Fitting a minibinder to DNA polymerase zeta subunit 2

The surface covered by this binder combines the edge of a β-strand, the side of a long helix, and a second, shorter helix leading toward an aromatic patch. It belongs to DNA polymerase zeta subunit 2 from Cecidomyiini, a tribe of gall midges. All structures and binding outcomes here are computer predictions, not measurements.

The target, possibly one domain of the protein: MANRPLDKIKLENDLFLEMLEVYINSILYVREVYPAAIFTRRRVYSTAAYISIFPPLSQYLLNILKMAQELKAANKLFQVELIIFEREIDLFGTPDDEEVIERYIFRVEQDENEDKKELDIDLYIIQFEEELRRGLIQLEQTAKNLKRLNTDCCGFRIQLETTESSYVDIVNKENSKSESFPWVVARDKYNENVSTPWQMNPVLQVNPFSLLLLTSKKS

The 68-residue starting binder: MSESVSARLGEYGMQVKLEKNEEGETVLRHSLWLADPDVEPEEEVSPKELFKAFLELAEEVLEKAEEE

This is the structural model for those sequences.
């Protein structure tokens, strides 16, 4: 009879990481940021999903998922954003020289009302799987209407958002004074997207998770 | 005013940026990308190495913000 809040939190964390893995891979596949040949087809929730078998990308995604897992377990992850951009190539590929084309925003809504009715976990998982499948279909349909990327100069990055105060606690706890890192001070030249409105395209919504696609209306 | 620091670790480009979000909260944004996505890495960079690098970048950004 006892309610297990830790079991629910662990389930939510596992489902969120699964959504990130499936959708990030699927976005990179559908938008052709990487060639289709580096993906293998896998059946996820009775629908096709694509997973990278290209080691540099696969390791990058594993590292991102690990970071997201740790932040979410500490309840310090606000959102994850996948940003697709076109740029001129430089030595570091810094984001300061990027033209952002699309933004995929993954959010986890905080449940402020703890008195929500206890949900049947099996039913919730079924609903999550159905919404995940529906969102993959929606993604493909939305992508058909998008302008094809310039594959010679397109790229992506993933951005995790935390609070300053929460992160300071992590830094103080883990930092035993590592060796200096080769730093490059980035100049902030970012003011182009302020004047360009974004079109919002919902992709997935299964409480507490959502995925929103932002595309440029007109340049 | 926003502060940011960038670095490269192996095949990864990394940045930490301190800014205010739309709700007015001060947030840290951690960006990671492949500097050259078509090149196989000579040596695998572990999640632990990436975390340590991000912690160092965040410390640098926060120190710069305090010096103002």
């Amino acid at each position: 009879m006892a309610n297990r809040p830790l079991d629910k939190i662990k389930l939510e964390n596992d489902l969120f990481l699964e959504m990130l893995e499936v959708y990030i891979n699927s976005i990179l596949y559908v938008r052709e940021v990487y060639p289709a040949a580096i993906f293998t087809r896998r059946r996820v929730y009775s629908t096709a999903a694509y997973i990278s078998i290209f080691p540099p990308l696969s390791q990058y995604l594993l590292n991102i998922l690990k970071m997201a897992q740790e932040l979410k377990a500490a309840n310090k992850l606000f959102q994850v954003e996948l940003i697709i951009f076109e740029r001129e190539i430089d030595l570091f590929g810094t984001p300061d020289d990027e033209e952002v084309i699309e933004r995929y925003i993954f959010r986890v809504e905080q449940d402020e009302n703890e008195d929500k009715k206890e949900l049947d976990i099996d039913l919730y998982i079924i609903q999550f799987e159905e919404e995940l499948r529906r969102g993959l279909i929606q993604l493909e349909q939305t992508a058909k209407n998008l302008k094809r990327l310039n594959t010679d100069c397109c790229g992506f990055r993933i951005q995790l958002e935390t609070t300053e105060s929460s992160y300071v606690d992590i830094v103080n706890k883990e930092n035993s004074k590592s060796e200096s890192f080769p730093w490059v001070v980035a100049r902030d030249k970012y003011n182009e997207n302020v004047s360009t409105p974004w079109q919002m395209n919902p992709v997935l919504q299964v409480n507490p998770f959502s995925l929103l696609l932002l595309t440029s209306k007109k340049s | 005013m926003s502060e940011s620091v960038s670095a490269r670790l192996g095949e990864y480009g990394m940045q930490v940026k301190l800014e205010k979000n739309e709700e007015g909260e001060t947030v840290l944004r951690h960006s990671l990308w492949l500097a050259d996505p078509d090149v196989e890495p000579e040596e695998e960079v572990s999640p632990k190495e990436l975390f340590k690098a991000f912690l160092e970048l965040a410390e640098e950004v926060l120190e710069k913000a305090e010096e103002e």

The binder's third strand pairs with target I158, L160 and T162, while its helix lies across target N63, M67, Y167 and W183. Each trial alters the working design, the best so far, and is compared with it.

Trial 1 makes two swaps in the third strand, L28→R and S31→D. L28 pairs with the backbone of target T162 and rests against E164 and Y167, while S31 hydrogen-bonds to target Q159. Relative to the working design, the pair is predicted to weaken the association. No reliable pose emerges, so new contacts cannot be read. Either charge could be responsible, since both replace neutral side chains within the interface.

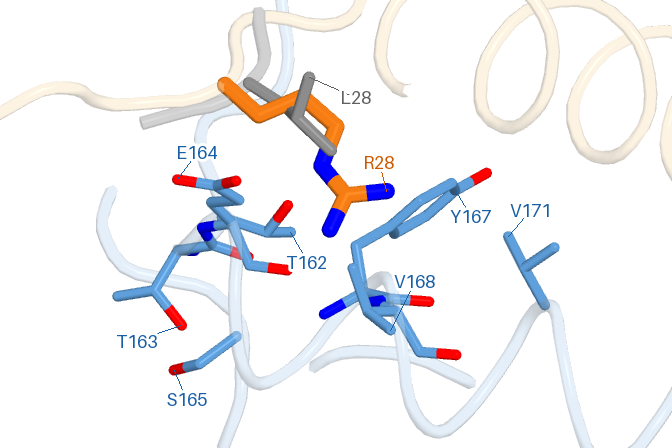
L28→R laid onto the earlier pose near target T162, E164 and Y167, with the old side chain gray, the new one orange and the target's residues blue. Dashes in these pictures mark polar contacts in a single prediction; the text follows the consensus of the predictions, so the two can differ.

Trial 2 combines R8→Y and E59→L. R8, in the first strand, lies against target F92, and E59, in the helix, forms a salt bridge with target K177. If these swaps are made, binding is likely to be poorer. The binder's placement becomes uncertain. Leucine cannot keep the salt bridge, but the tyrosine may matter as much.

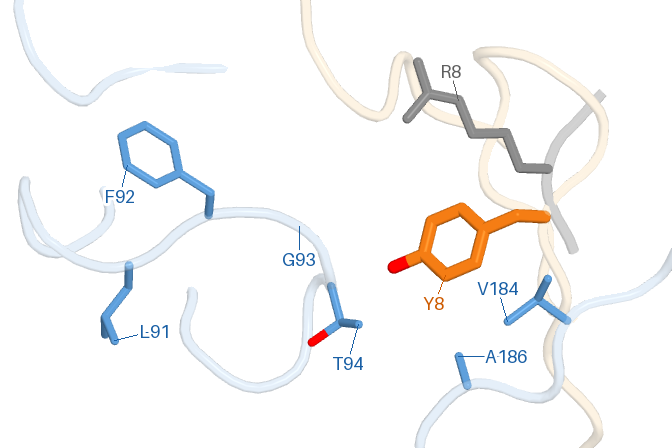
R8→Y beside target F92, G93 and V184.

Trial 3 pairs R29→M with L62→E. R29, in the third strand, touches target Q159 and forms a salt bridge with E161, while the helix residue L62 meets target E164. The variant seems to bind less strongly in the prediction, and finds no dependable pose. Plausible causes are the loss of a charge pair and the placing of one glutamate beside another.

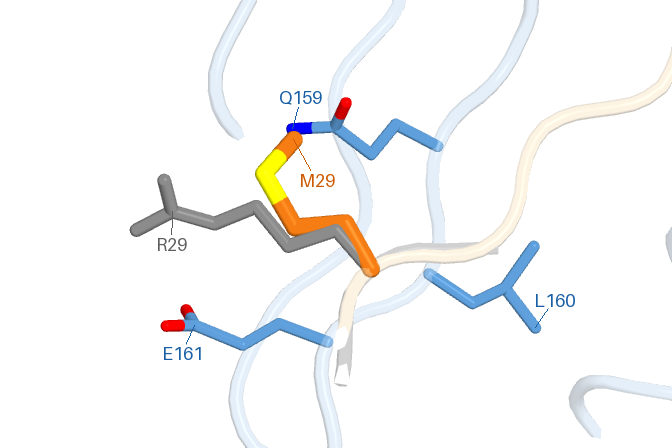
R29→M laid onto the earlier pose, with target Q159, L160 and E161.

Trial 4 tries L32→V and L34→R in the third strand. L32 sits against target Y60 and I64, and its backbone hydrogen-bonds to Y60 and I158. L34 also leans on Y60. The swaps seem to diminish predicted affinity, leaving no trustworthy complex. Arginine may suit the surroundings of Y60 poorly, although the valine's share is unknown.

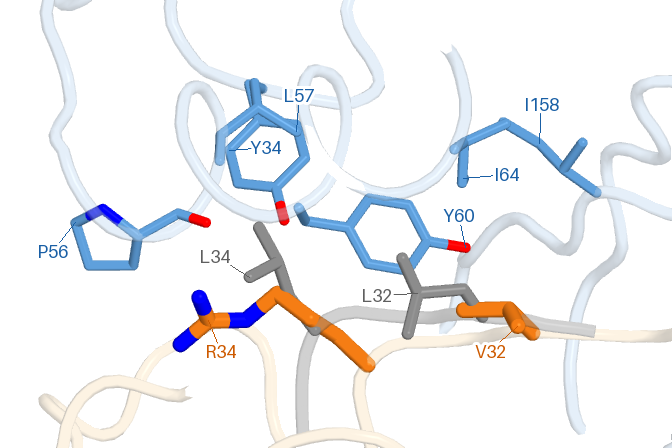
L32→V and L34→R around target Y60, I64 and I158.

Trial 5 makes L32→H and K64→I. L32 occupies the site by target Y60 and I64, whereas the binder's K64, late in its helix, has no steady target contact. As a result of the swaps, computed affinity decreases, and the pose is unresolved. The histidine is the likelier cause, since its rigid polar ring would have to fit a largely nonpolar site.

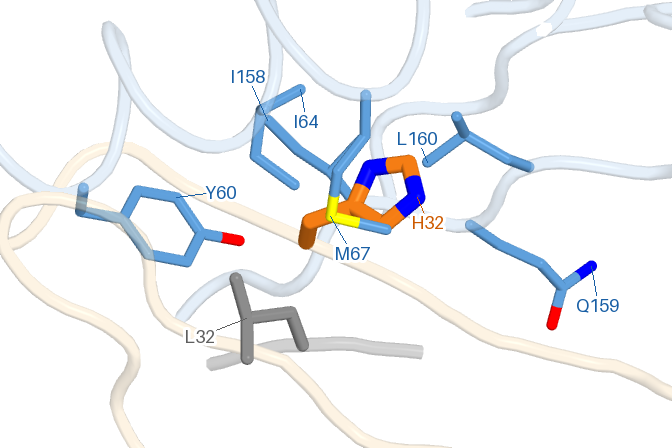
L32→H laid onto the earlier pose among target Y60, I64, M67 and I158.

Trial 6 is the single swap F51→M, in the helix, where the phenylalanine touches target K66, M67 and E70. Relative to the working design, it strengthens the predicted association, and it is kept. M51 touches only M67, so the gain does not come from additional partners. A flexible nonpolar chain may settle against the target helix more easily than a rigid ring.

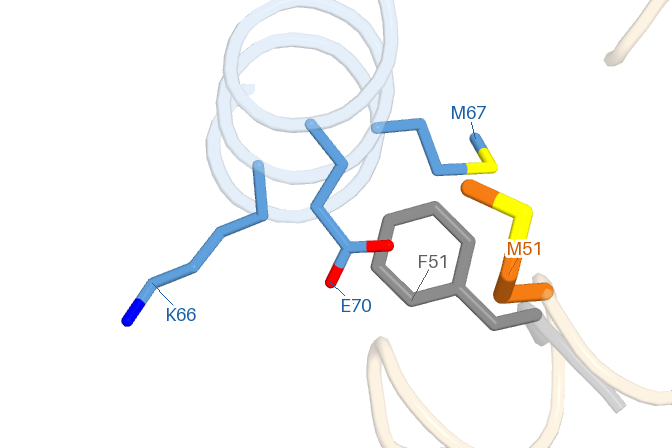
F51→M facing target K66, M67 and E70.

Trial 7 makes L32→T alone, replacing the leucine against target Y60 and I64. With this swap, binding is likely to be comparable, and the working design stays as it is. Threonine retains the packing and both backbone interactions, and adds a hydrogen bond to Y60, which may offset its smaller nonpolar surface. Since threonine and valine have similar shapes, this points, tentatively, to L34→R as the trouble in trial 4.

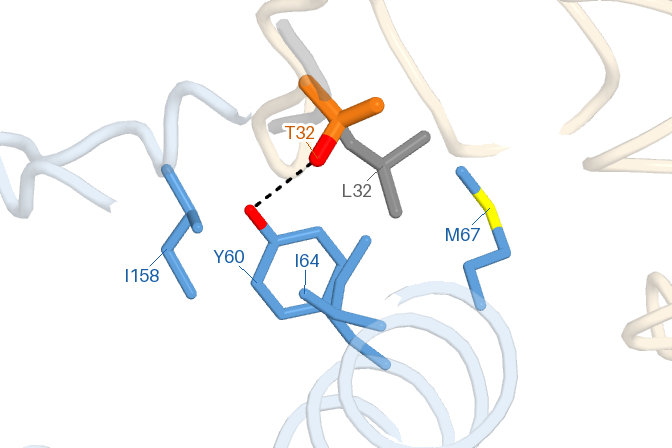
L32→T beside target Y60, I64 and I158.

Trial 8 introduces L62→P in the helix, where the leucine now contacts both target E164 and Y167. It seems that this variant binds less strongly in the model, which cannot place it with confidence. Proline lacks the backbone NH needed within a helix, so it probably distorts this stretch as well as removing the leucine's reach.

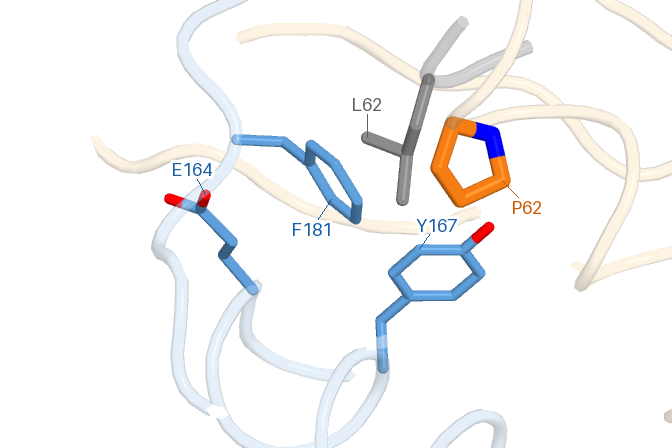
L62→P near target E164, Y167 and F181.

Trial 9 combines P47→A and L62→M. P47, at the start of the helix, rests on target N63 and K66, and L62 on target E164 and Y167. The pair seems to enhance predicted affinity by a large margin, and both swaps are carried forward. Each new residue keeps its predecessor's partners, and A47 adds a backbone hydrogen bond to N63. Replacing proline frees an NH, a plausible source of that bond, while methionine may adapt well to Y167. Their contributions cannot be separated.

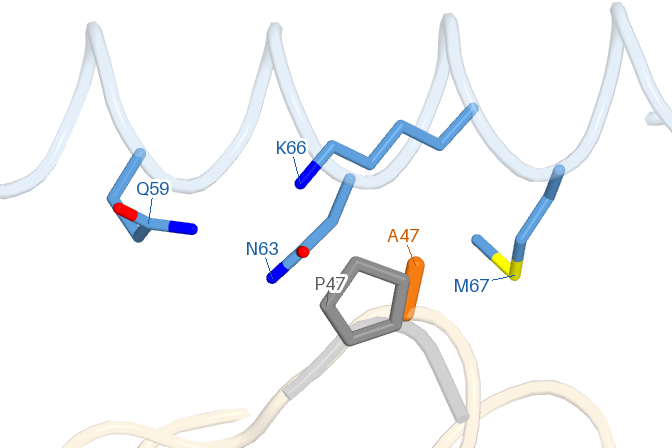
P47→A next to target Q59, N63 and K66.

Trial 10 makes L34→I, at the strand position leaning on target Y60. As a result, modelled affinity holds, and the swap is not adopted. Isoleucine still touches Y60. Elsewhere, binder W33 gains contact with target T94 and binder E40 loses target P56. Either branched nonpolar side chain appears adequate here.

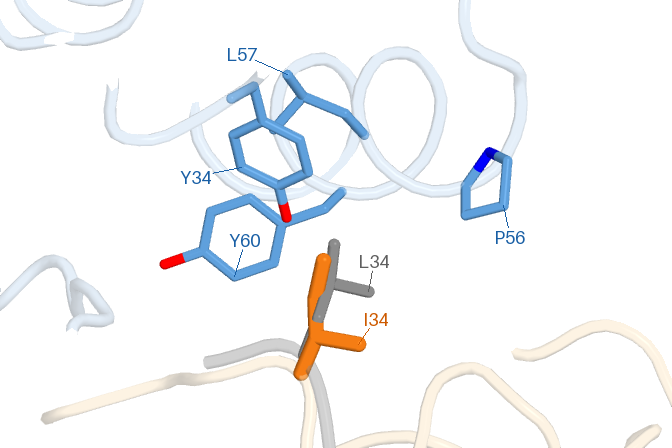
L34→I among target Y34, P56, L57 and Y60.

Trial 11 pairs H30→Y with E56→A. H30, in the third strand, hydrogen-bonds to the backbone of target L160 and touches T162 and Y167. E56, in the helix, lies on target W183. Relative to the working design, the swaps strengthen the computed association, and both are kept. Y30 preserves the strand pairing and presses on L160 and T162, while A56 meets F181. Binder W33 also gains contacts with target G93 and T94. The larger ring may fill its space better, or removing a charge beside the aromatic patch may help.

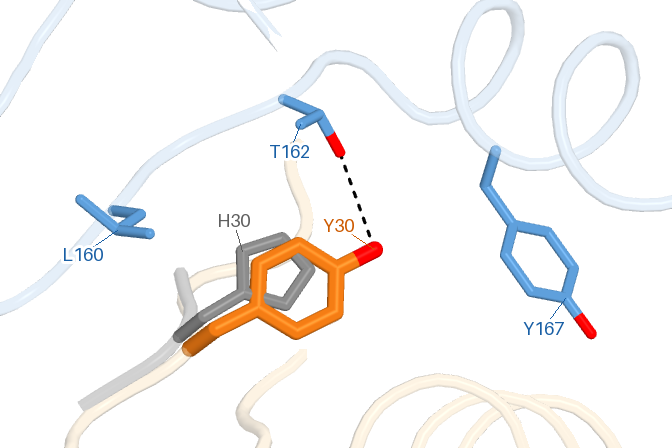
H30→Y with target L160, T162 and Y167.

Trial 12 makes E3→V and K64→L, near opposite ends of the binder. In the working design both lie by target D188, E3 as a like charge and K64 as a salt-bridge partner. If these swaps are made, binding is likely to be better, so both join the working design. V3 rests against target K189, and the backbone of L64 hydrogen-bonds to the same residue. Binder L57 gains target F181, and binder W33 trades G93 and T94 for target F92. Relief of repulsion may contribute, and the pair evidently tolerates losing the salt bridge.

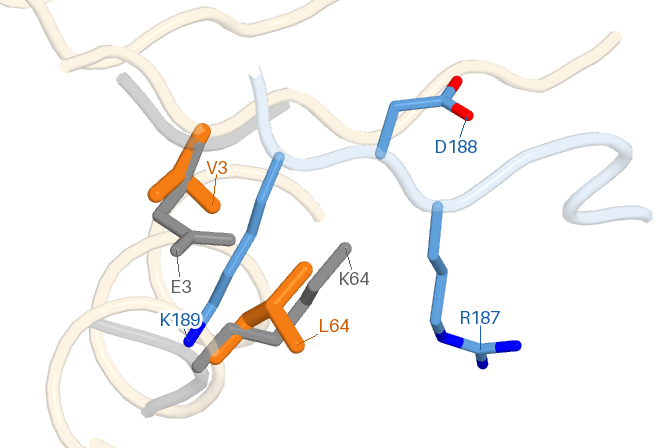
K64→L and E3→V beside target R187, D188 and K189.

Trial 13 tries A53→V and E68→S. A53, in the helix, touches target F181, and the terminal E68 only grazes target K189. The variant is predicted to bind about as strongly as the working design, which is retained. V53 has no steady target contact and S68 remains marginal. Binder L18 picks up target E164, while binder W33 loses F92. Neither swapped position seems to bear much load.

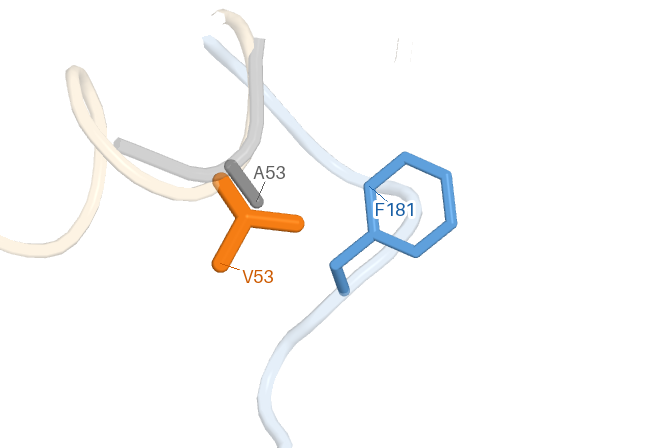
A53→V near target F181.

Trial 14 combines S46→T and L55→F. S46, just before the helix, brushes target N63, and L55, within it, lies against target Y167. The swaps seem to leave predicted affinity intact and are not carried forward. T46 stays peripheral, F55 meets target I170 instead of Y167, and binder W33 loses F92. One nonpolar contact may simply substitute for another.

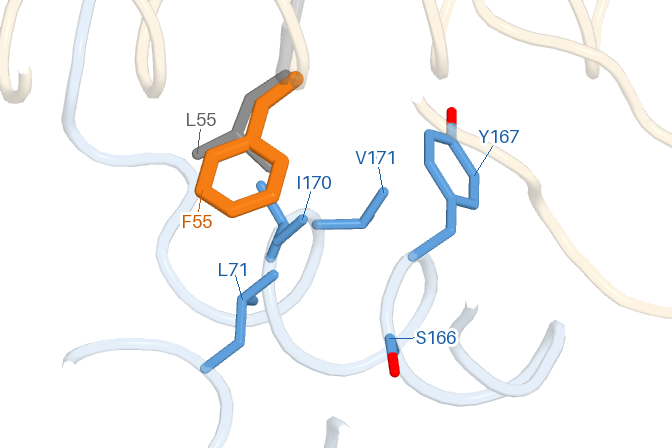
L55→F among target L71, Y167 and I170.

Trial 15 makes A7→G and P41→D. A7, in the first strand, touches target F181 and W183, while the loop residue P41 now has no lasting contact. As a result, expected affinity holds, and the working design is unchanged. G7 only skims target W183, V184 and V185, and D41 stays clear. Binder M1 gains target K189 and binder W33 loses F92. The contacts do not explain why the lost packing costs so little.

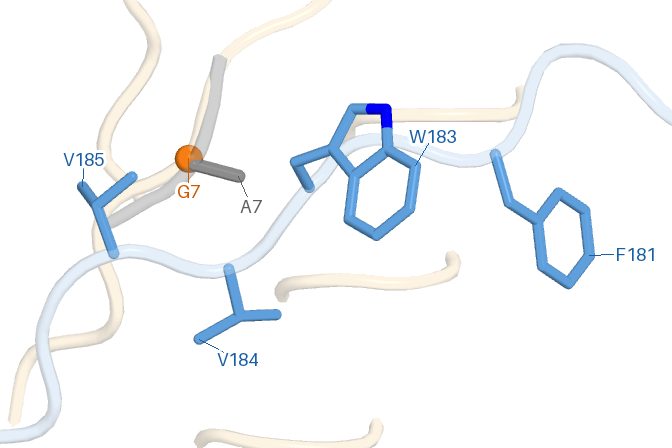
A7→G beside target F181, W183, V184 and V185.

The best design overall comes from trial 12 and carries E3→V, H30→Y, P47→A, F51→M, E56→A, L62→M and K64→L. It is predicted to bind far better than the start, with a confidently modelled interface.

Its sequence: MSVSVSARLGEYGMQVKLEKNEEGETVLRYSLWLADPDVEPEEEVSAKELMKAFLALAEEVMELAEEE

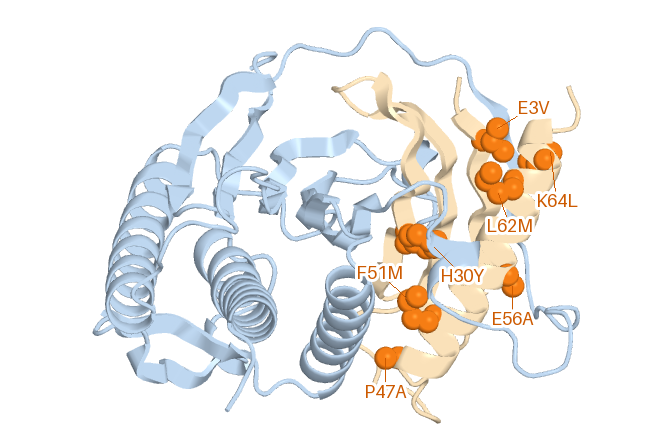
The whole final complex, with the target pale blue, the binder pale orange and side chains that differ from the start as orange spheres.

The predictions favor a binder that pairs with two target strands: positions 28, 30 and 32 along T162, L160 and I158, and positions 2 to 8 along the stretch from W183 to Y190. Along the former they favor leucine at binder 28, arginine at 29 facing target E161, tyrosine at 30 and serine at 31, though these were varied only alongside other swaps. Against target Y60, leucine or threonine serves at 32, and leucine or isoleucine at 34.

In the binder's helix, they favor methionine at 51 against target M67, the best isolated evidence for a gain. Support for the others comes in pairs: alanine at 47 by target N63 with methionine at 62 by Y167, alanine at 56 by F181 with the tyrosine at 30, and leucine at 64 with valine at 3 by K189. Proline at 62 is disfavored. On less direct evidence, so are histidine at 32, new charges at 28, 31, 34 or 62, and the swaps that remove the starting salt bridges at 29 and 59.